User: My target is an acyl-CoA thioesterase from Pseudomonadota. Where does this 64-residue minibinder sit on it?

Target: MIRIVQDDTPLGAPVFTTVIPVRWGDLDAEGHVNNTGFFRFMEETRMRWVSGLGIPTVPPHPVIVLLNAACHYLRPLAYPASVEVALHAGRIGRSSVQTHYRLRHVEAGEPCAEGYATLVWYDLQQQKSVPLPDTLRAGLAATAA

Starting binder: GDYVVAYLVVFEENGSKEEHEAAFEEYMDASRKNLERFNIDPDEFQEEFDEQEASVRKQLAELS

This is the structural model for those sequences.
Amino acid sequence: MIRIVQDDTPLGAPVFTTVIPVRWGDLDAEGHVNNTGFFRFMEETRMRWVSGLGIPTVPPHPVIVLLNAACHYLRPLAYPASVEVALHAGRIGRSSVQTHYRLRHVEAGEPCAEGYATLVWYDLQQQKSVPLPDTLRAGLAATAA
Amino acid sequence: GDYVVAYLVVFEENGSKEEHEAAFEEYMDASRKNLERFNIDPDEFQEEFDEQEASVRKQLAELS
Repeated sequence: MIRIVQDDTPLGAPVFTTVIPVRWGDLDAEGHVNNTGFFRFMEETRMRWVSGLGIPTVPPHPVIVLLNAACHYLRPLAYPASVEVALHAGRIGRSSVQTHYRLRHVEAGEPCAEGYATLVWYDLQQQKSVPLPDTLRAGLAATAA
Repeated sequence: GDYVVAYLVVFEENGSKEEHEAAFEEYMDASRKNLERFNIDPDEFQEEFDEQEASVRKQLAELS
């Protein structure tokens, strides 16, 4: 299996973990979570993470845009189910952070997907990327130690 | 929020080497298109892209 993220050393402890119930609407015609469902779990996780740090993400504050996103399917996920998502931080840039997602089927106890996204802090009014919030950098530095 | 992603890429666990290479090319193309869309200097991400490409090419070589 090919992974977009580096084949390097383990990412360490997750910066955030949460549990999300699968919705009926996440399923395709075959009764399994489709690709938009997996990206929904990733999005919900990162938004819970930054919201929990007190970081506003709506105008006039900078918003989060995705430079890219990828997902690696491991096992099908159906309904009903809960997904545990562990979020790990990778490379930290001036305006960006690489985020890695490990998705686990809670009831079965098995990995179901691995995800990746590059998040960029972006000012919609100025139409430019901006530096990461200080609160975010402090939180990331503490986890990396 | 207003973090709209124009392109999302999926890798199948049992995909062929060729399918994974094509997905990675799509992922890189989407990244470059989003840099243009948001008027972000591509040099800000060049080192990161080079590292990702080196990693994926190493993994592809190991599939055979």

Model: The site is mostly β-sheet. The binder's strand pairs with target A69, C71 and Y73, while its two helices cover target L67 and Y122 and reach R91, R94 and the N-terminal segment. All structures and outcomes here come from computational prediction, not experiment. Each variant is compared with the reference, the best design so far.

User: What about F to M at position 45 and Q to L at position 52?

Model: Predicted binding is essentially unchanged, so neither is kept. In the binder's second helix, M45 covers target L67 and S96 as the ring did. Binder L52 trades a hydrogen bond to target Y116 for packing against I4, V5 and Q6.

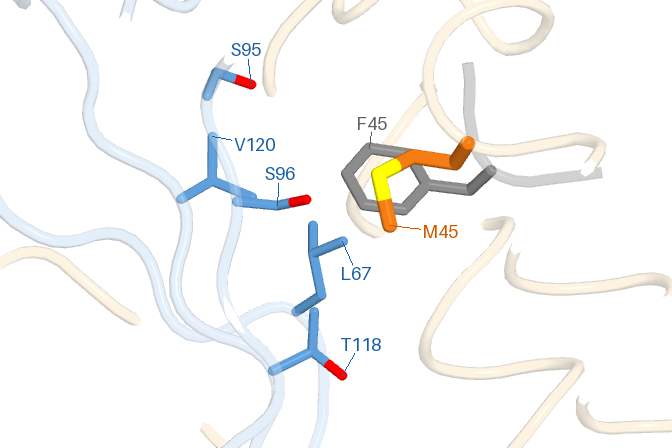
F to M at position 45, old side chain gray and new orange, with target L67 and S96 in blue. Throughout, dashed lines are the polar contacts of just the one model drawn; a bond that most other predictions lack is treated as absent in the text.

User: I to V at position 40 and E to L at position 44?

Model: Predicted binding is sharply reduced. The shorter binder V40 loses target Y122, and the nonpolar L44 cannot keep glutamate's salt bridge to target R94 or hydrogen bond to S95. Either loss could be responsible.

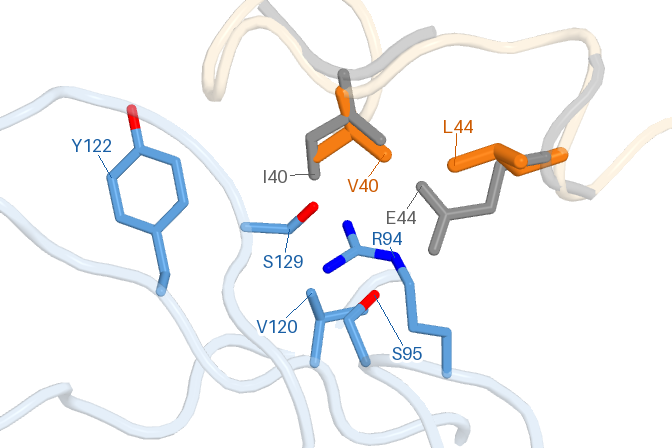
E to L at position 44 and I to V at position 40, with target R94, S95 and Y122.

User: E to K at position 13 with Q to L at position 52?

Model: Predicted binding is improved, and this becomes the reference. Binder K13 keeps target L74 but leaves M1, while binder L52 again lies against target I4, V5 and Q6. Leucine may suit that partly nonpolar stretch, but it brought no gain alongside M45, so the credit goes to the pair.

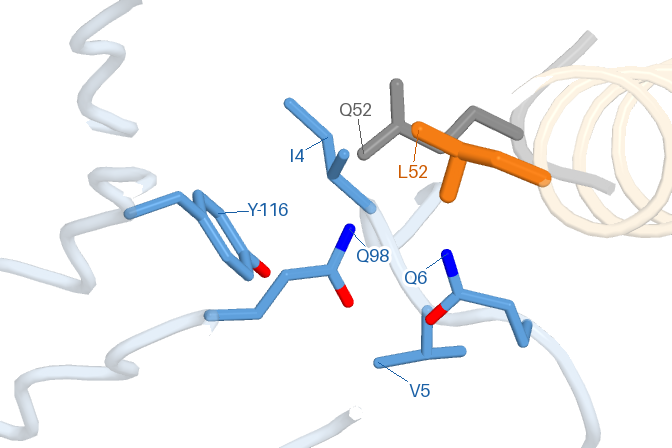
Q to L at position 52, with target I4, V5, Q6 and Y116.

User: D to N at position 2, H to R at position 20 and I to V at position 40?

Model: These leave predicted binding greatly reduced. Binder N2 loses a salt bridge to target R46, binder R20 leaves target I2, and V40 again gives up target Y122. That repetition suggests valine is too short here.

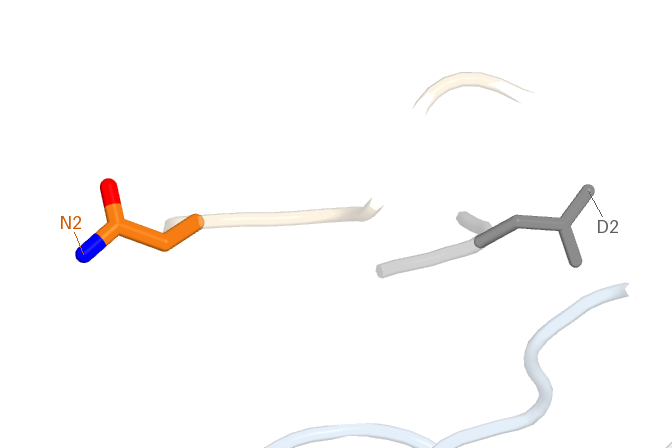
D to N at position 2, with the old binder overlaid on the new pose.

User: L to F at position 35 and E to R at position 48?

Model: There is a large reduction in predicted binding. Binder F35 still meets target L67, but R48 replaces a salt bridge to target R91 with a like charge. Repulsion is plausible, though the bulkier ring may contribute.

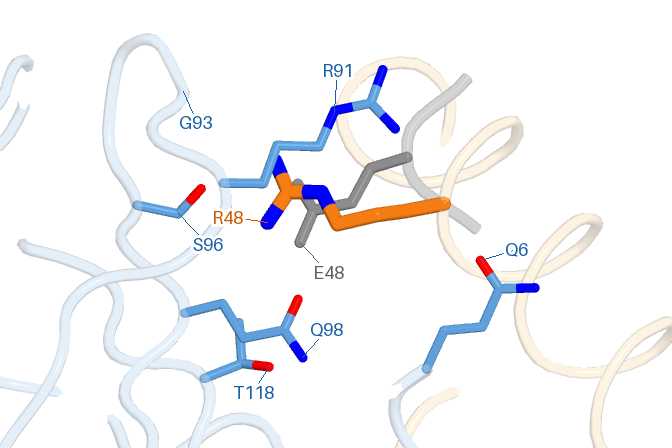
E to R at position 48, with target R91 and Q98.

User: L to I at position 8 and E to H at position 44?

Model: Predicted binding is much reduced, and the binder cannot be placed reliably. In the reference, binder L8 nestles among target N35, F39 and A69 to C71, while E44 pairs with target R94. Either may be disrupted.

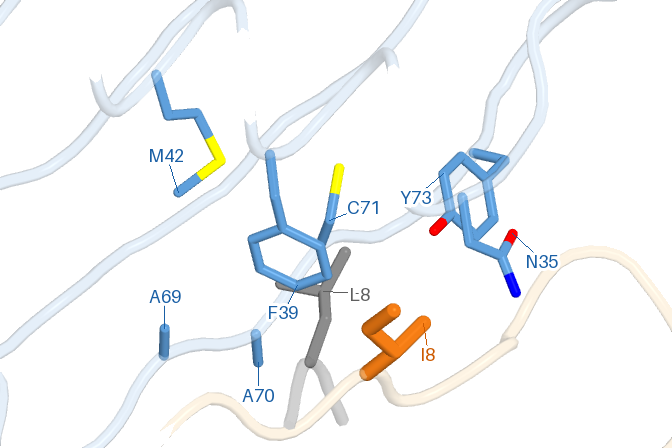
L to I at position 8, with target N35, F39 and C71.

User: F to R at position 24, A to D at position 30 and E to R at position 47?

Model: Predicted binding is strongly reduced, with no trustworthy pose. Binder F24 and A30 only grazed target I4 and L67, while E47 paired with target R91. Adding charges near nonpolar residues and reversing another could both hurt.

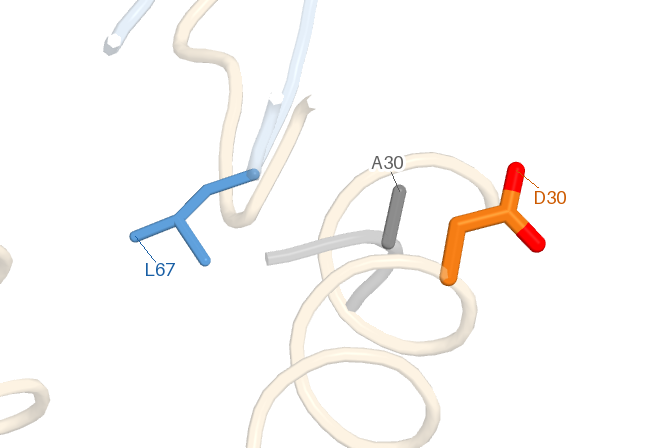
A to D at position 30, overlaid on the earlier pose beside target L67.

User: L to A at position 8, F to I at position 24 and N to Y at position 34?

Model: Again predicted binding is greatly reduced, and the new contacts are uncertain. Alanine removes most of binder L8's packing surface, and tyrosine may not reproduce binder N34's hydrogen bond to the target L67 backbone.

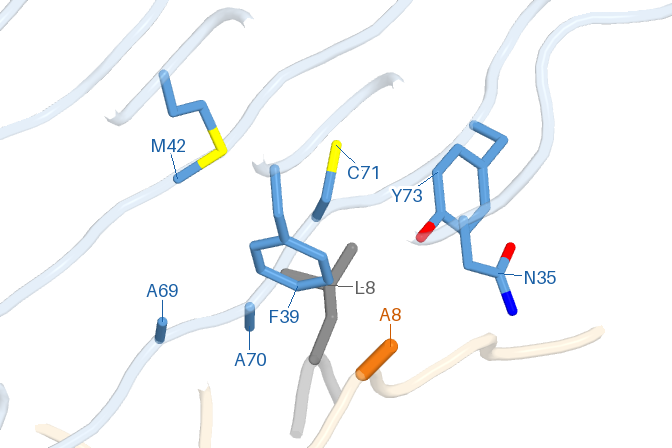
L to A at position 8, with target F39, A69 and C71.

User: A to G at position 30, L to A at position 35 and E to N at position 47?

Model: Predicted binding ends up heavily reduced. Binder A35 hardly reaches target L67, which leucine covered, and N47 loses the salt bridge to target R91. Binder G30 stays marginal to the interface but might loosen the first helix.

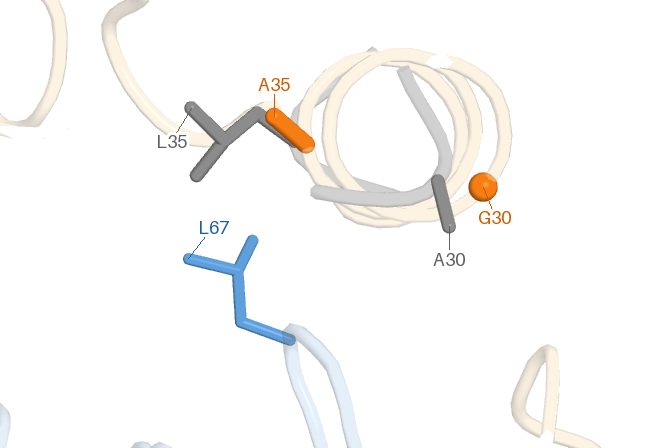
L to A at position 35 and A to G at position 30, with target L67.

User: D to E at position 2, S to R at position 31 and E to M at position 51?

Model: Predicted binding is severely reduced, and no dependable pose emerges. Binder S31 had hydrogen-bonded to target N68, where arginine may be too large. Binder D2 and E51 had formed salt bridges to target R46 and R91, and methionine cannot make the latter.

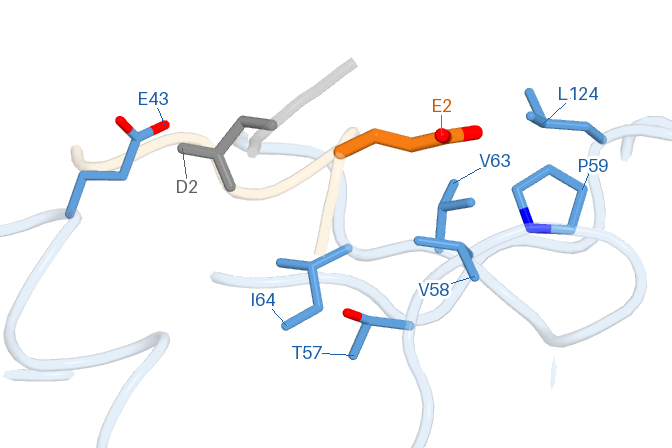
D to E at position 2, overlaid on the earlier pose near target E43 and P59.

User: D to F at position 2, S to T at position 55 and L to A at position 63?

Model: Predicted binding stays about level, so the reference stands. Binder F2 swaps its charged neighbours, target E43 and R46, for P59. Binder T55 extends its packing from target Q6 to V5 and D7, and binder A63 sheds only faint contacts.

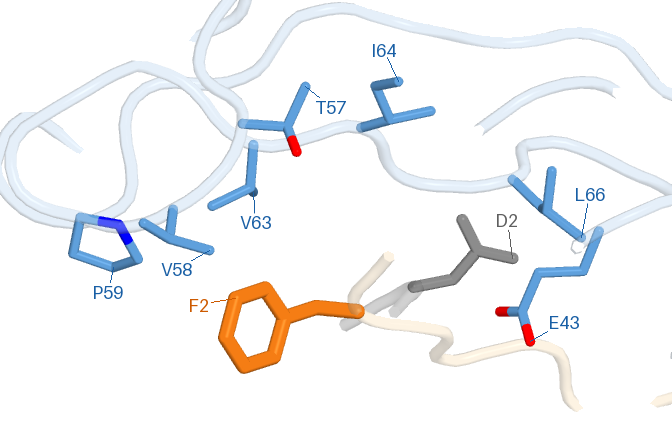
D to F at position 2, with target E43 and P59.

User: Y to F at position 27, E to V at position 48 and S to D at position 55?

Model: Predicted binding is effectively unchanged. Binder F27 loses its hydrogen bond to target N68 but keeps ring packing there. Binder V48 forfeits the bridge to target R91, and D55 the bond to target V5's backbone. The contacts don't explain why this costs so little.

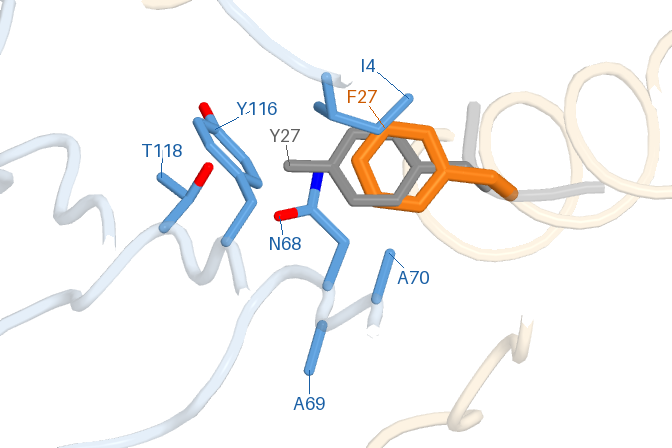
Y to F at position 27, with target N68, A70 and Y116.

User: A to L at position 6 and E to D at position 51?

Model: These make little difference to predicted binding. Binder position 6 goes from glancing contacts to none that persist, and the shorter D51 still reaches target Q6 and R91, suggesting either acid serves.

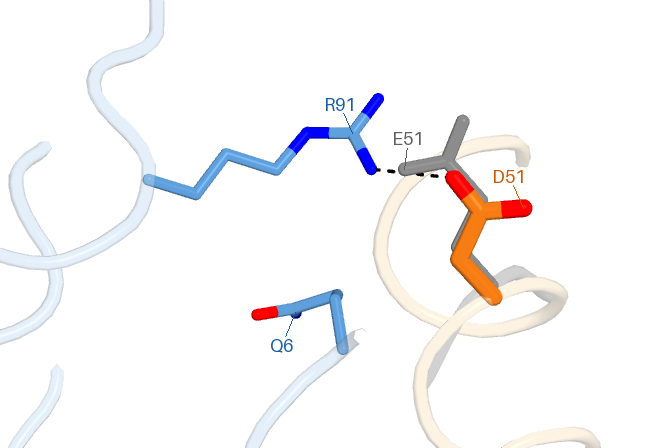
E to D at position 51, with target Q6 and R91.

User: V to G at position 4, A to E at position 6 and L to P at position 8?

Model: Predicted binding is improved, and all three enter the reference. Binder G4 and E6 remain peripheral, while P8 keeps leucine's target contacts except N35. Nearby, binder Y3 gains a backbone hydrogen bond with target L66, and binder V5 settles against target F39 and N68. Flexible glycine and rigid proline may help reshape this loop, though no edit is isolated.

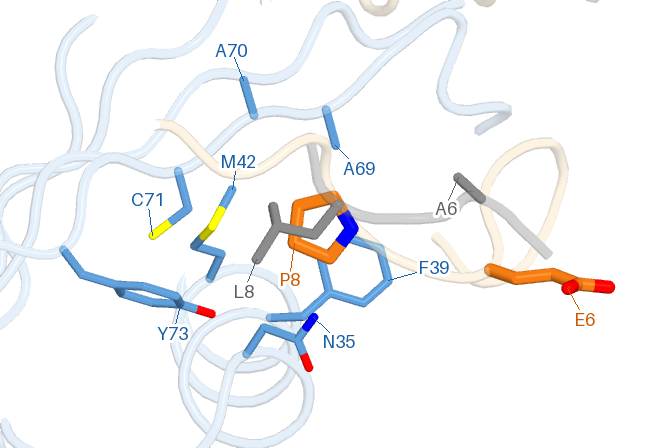
L to P at position 8 and A to E at position 6, with target F39 and C71.

User: E to M at position 12 and S to D at position 55?

Model: Predicted binding is reduced. Binder M12 gains packing against target N35 and Y73, and D55 hydrogen-bonds to target Q6 instead of V5. However, binder Y3, V5 and P8 each lose a contact, which may outweigh the gains.

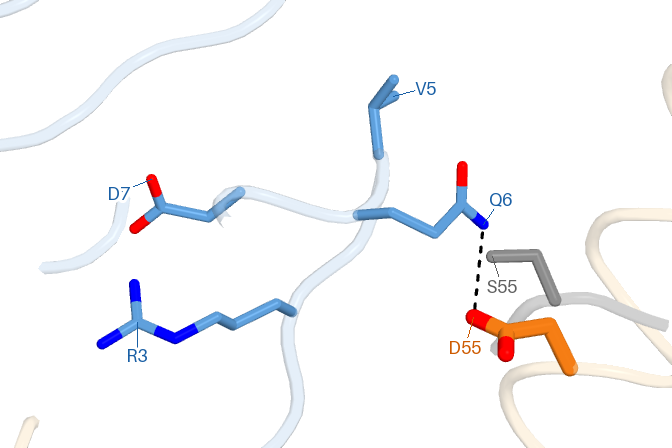
S to D at position 55, with target V5 and Q6.

User: A to N at position 23, Y to F at position 27 and Q to E at position 46?

Model: Predicted binding holds roughly steady, and none is kept. Binder positions 23 and 46 make no lasting contact before or after. F27 again trades its hydrogen bond to target N68 for packing against Y116, so the hydroxyl looks dispensable.

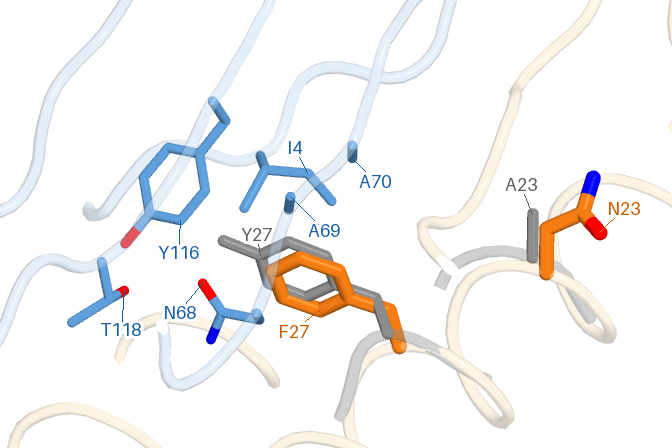
Y to F at position 27 and A to N at position 23, with target N68 and Y116.

User: K to N at position 13, I to M at position 40 and L to W at position 63?

Model: The result is reduced predicted binding. Binder N13 adds a backbone bond to target Y73, M40 exchanges target S129 for V65 and V120, and W63 adds target M1. Binder V5 and P8 lose some packing, but the contacts offer no clear explanation.

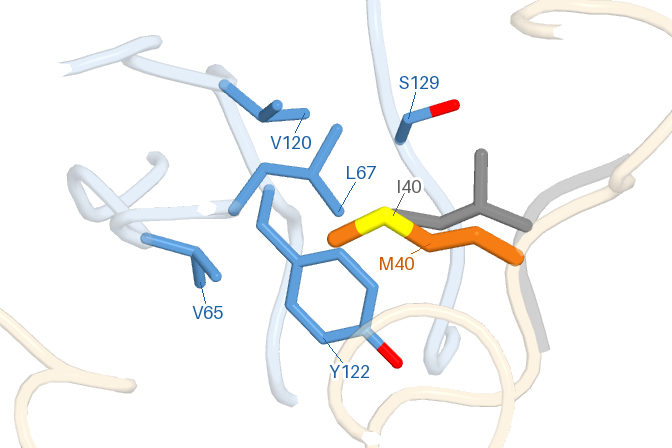
I to M at position 40, with target V65, V120 and Y122.

User: Which design is best overall?

Model: The one combining E to K at position 13, Q to L at position 52, V to G at position 4, A to E at position 6 and L to P at position 8. Its predicted binding is greatly improved over the start, with a confidently modelled interface.

Final binder: GDYGVEYPVVFEKNGSKEEHEAAFEEYMDASRKNLERFNIDPDEFQEEFDELEASVRKQLAELS

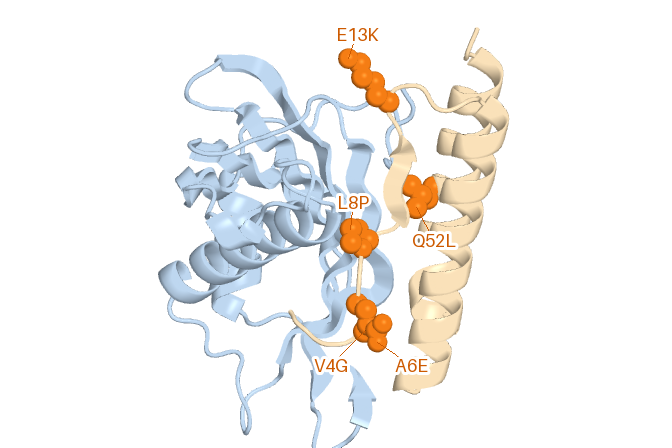
The final complex, target pale blue and binder pale orange, with changed side chains as orange spheres.

User: What does this target want from a binder?

Model: The predictions favor backbone pairing from binder V9 and F11 to target A69, C71 and Y73, supported by a loop that sets binder Y3 against target L66 and binder V5 and P8 against target F39.

They also favor nonpolar cover: binder L35, F45 and F49 on target L67, binder F38 and I40 on target Y122, binder L52 on the target's N-terminal segment, and an aromatic ring at binder position 27. Small polar binder residues S31 and N34 supply hydrogen bonds, while acids at 44, 47 and 51 meet target R94 and R91.

They disfavor positive charge facing target R91, removing the acids at binder 44 or 47, and resizing binder L35 or I40, although each warning is inferred from combined edits.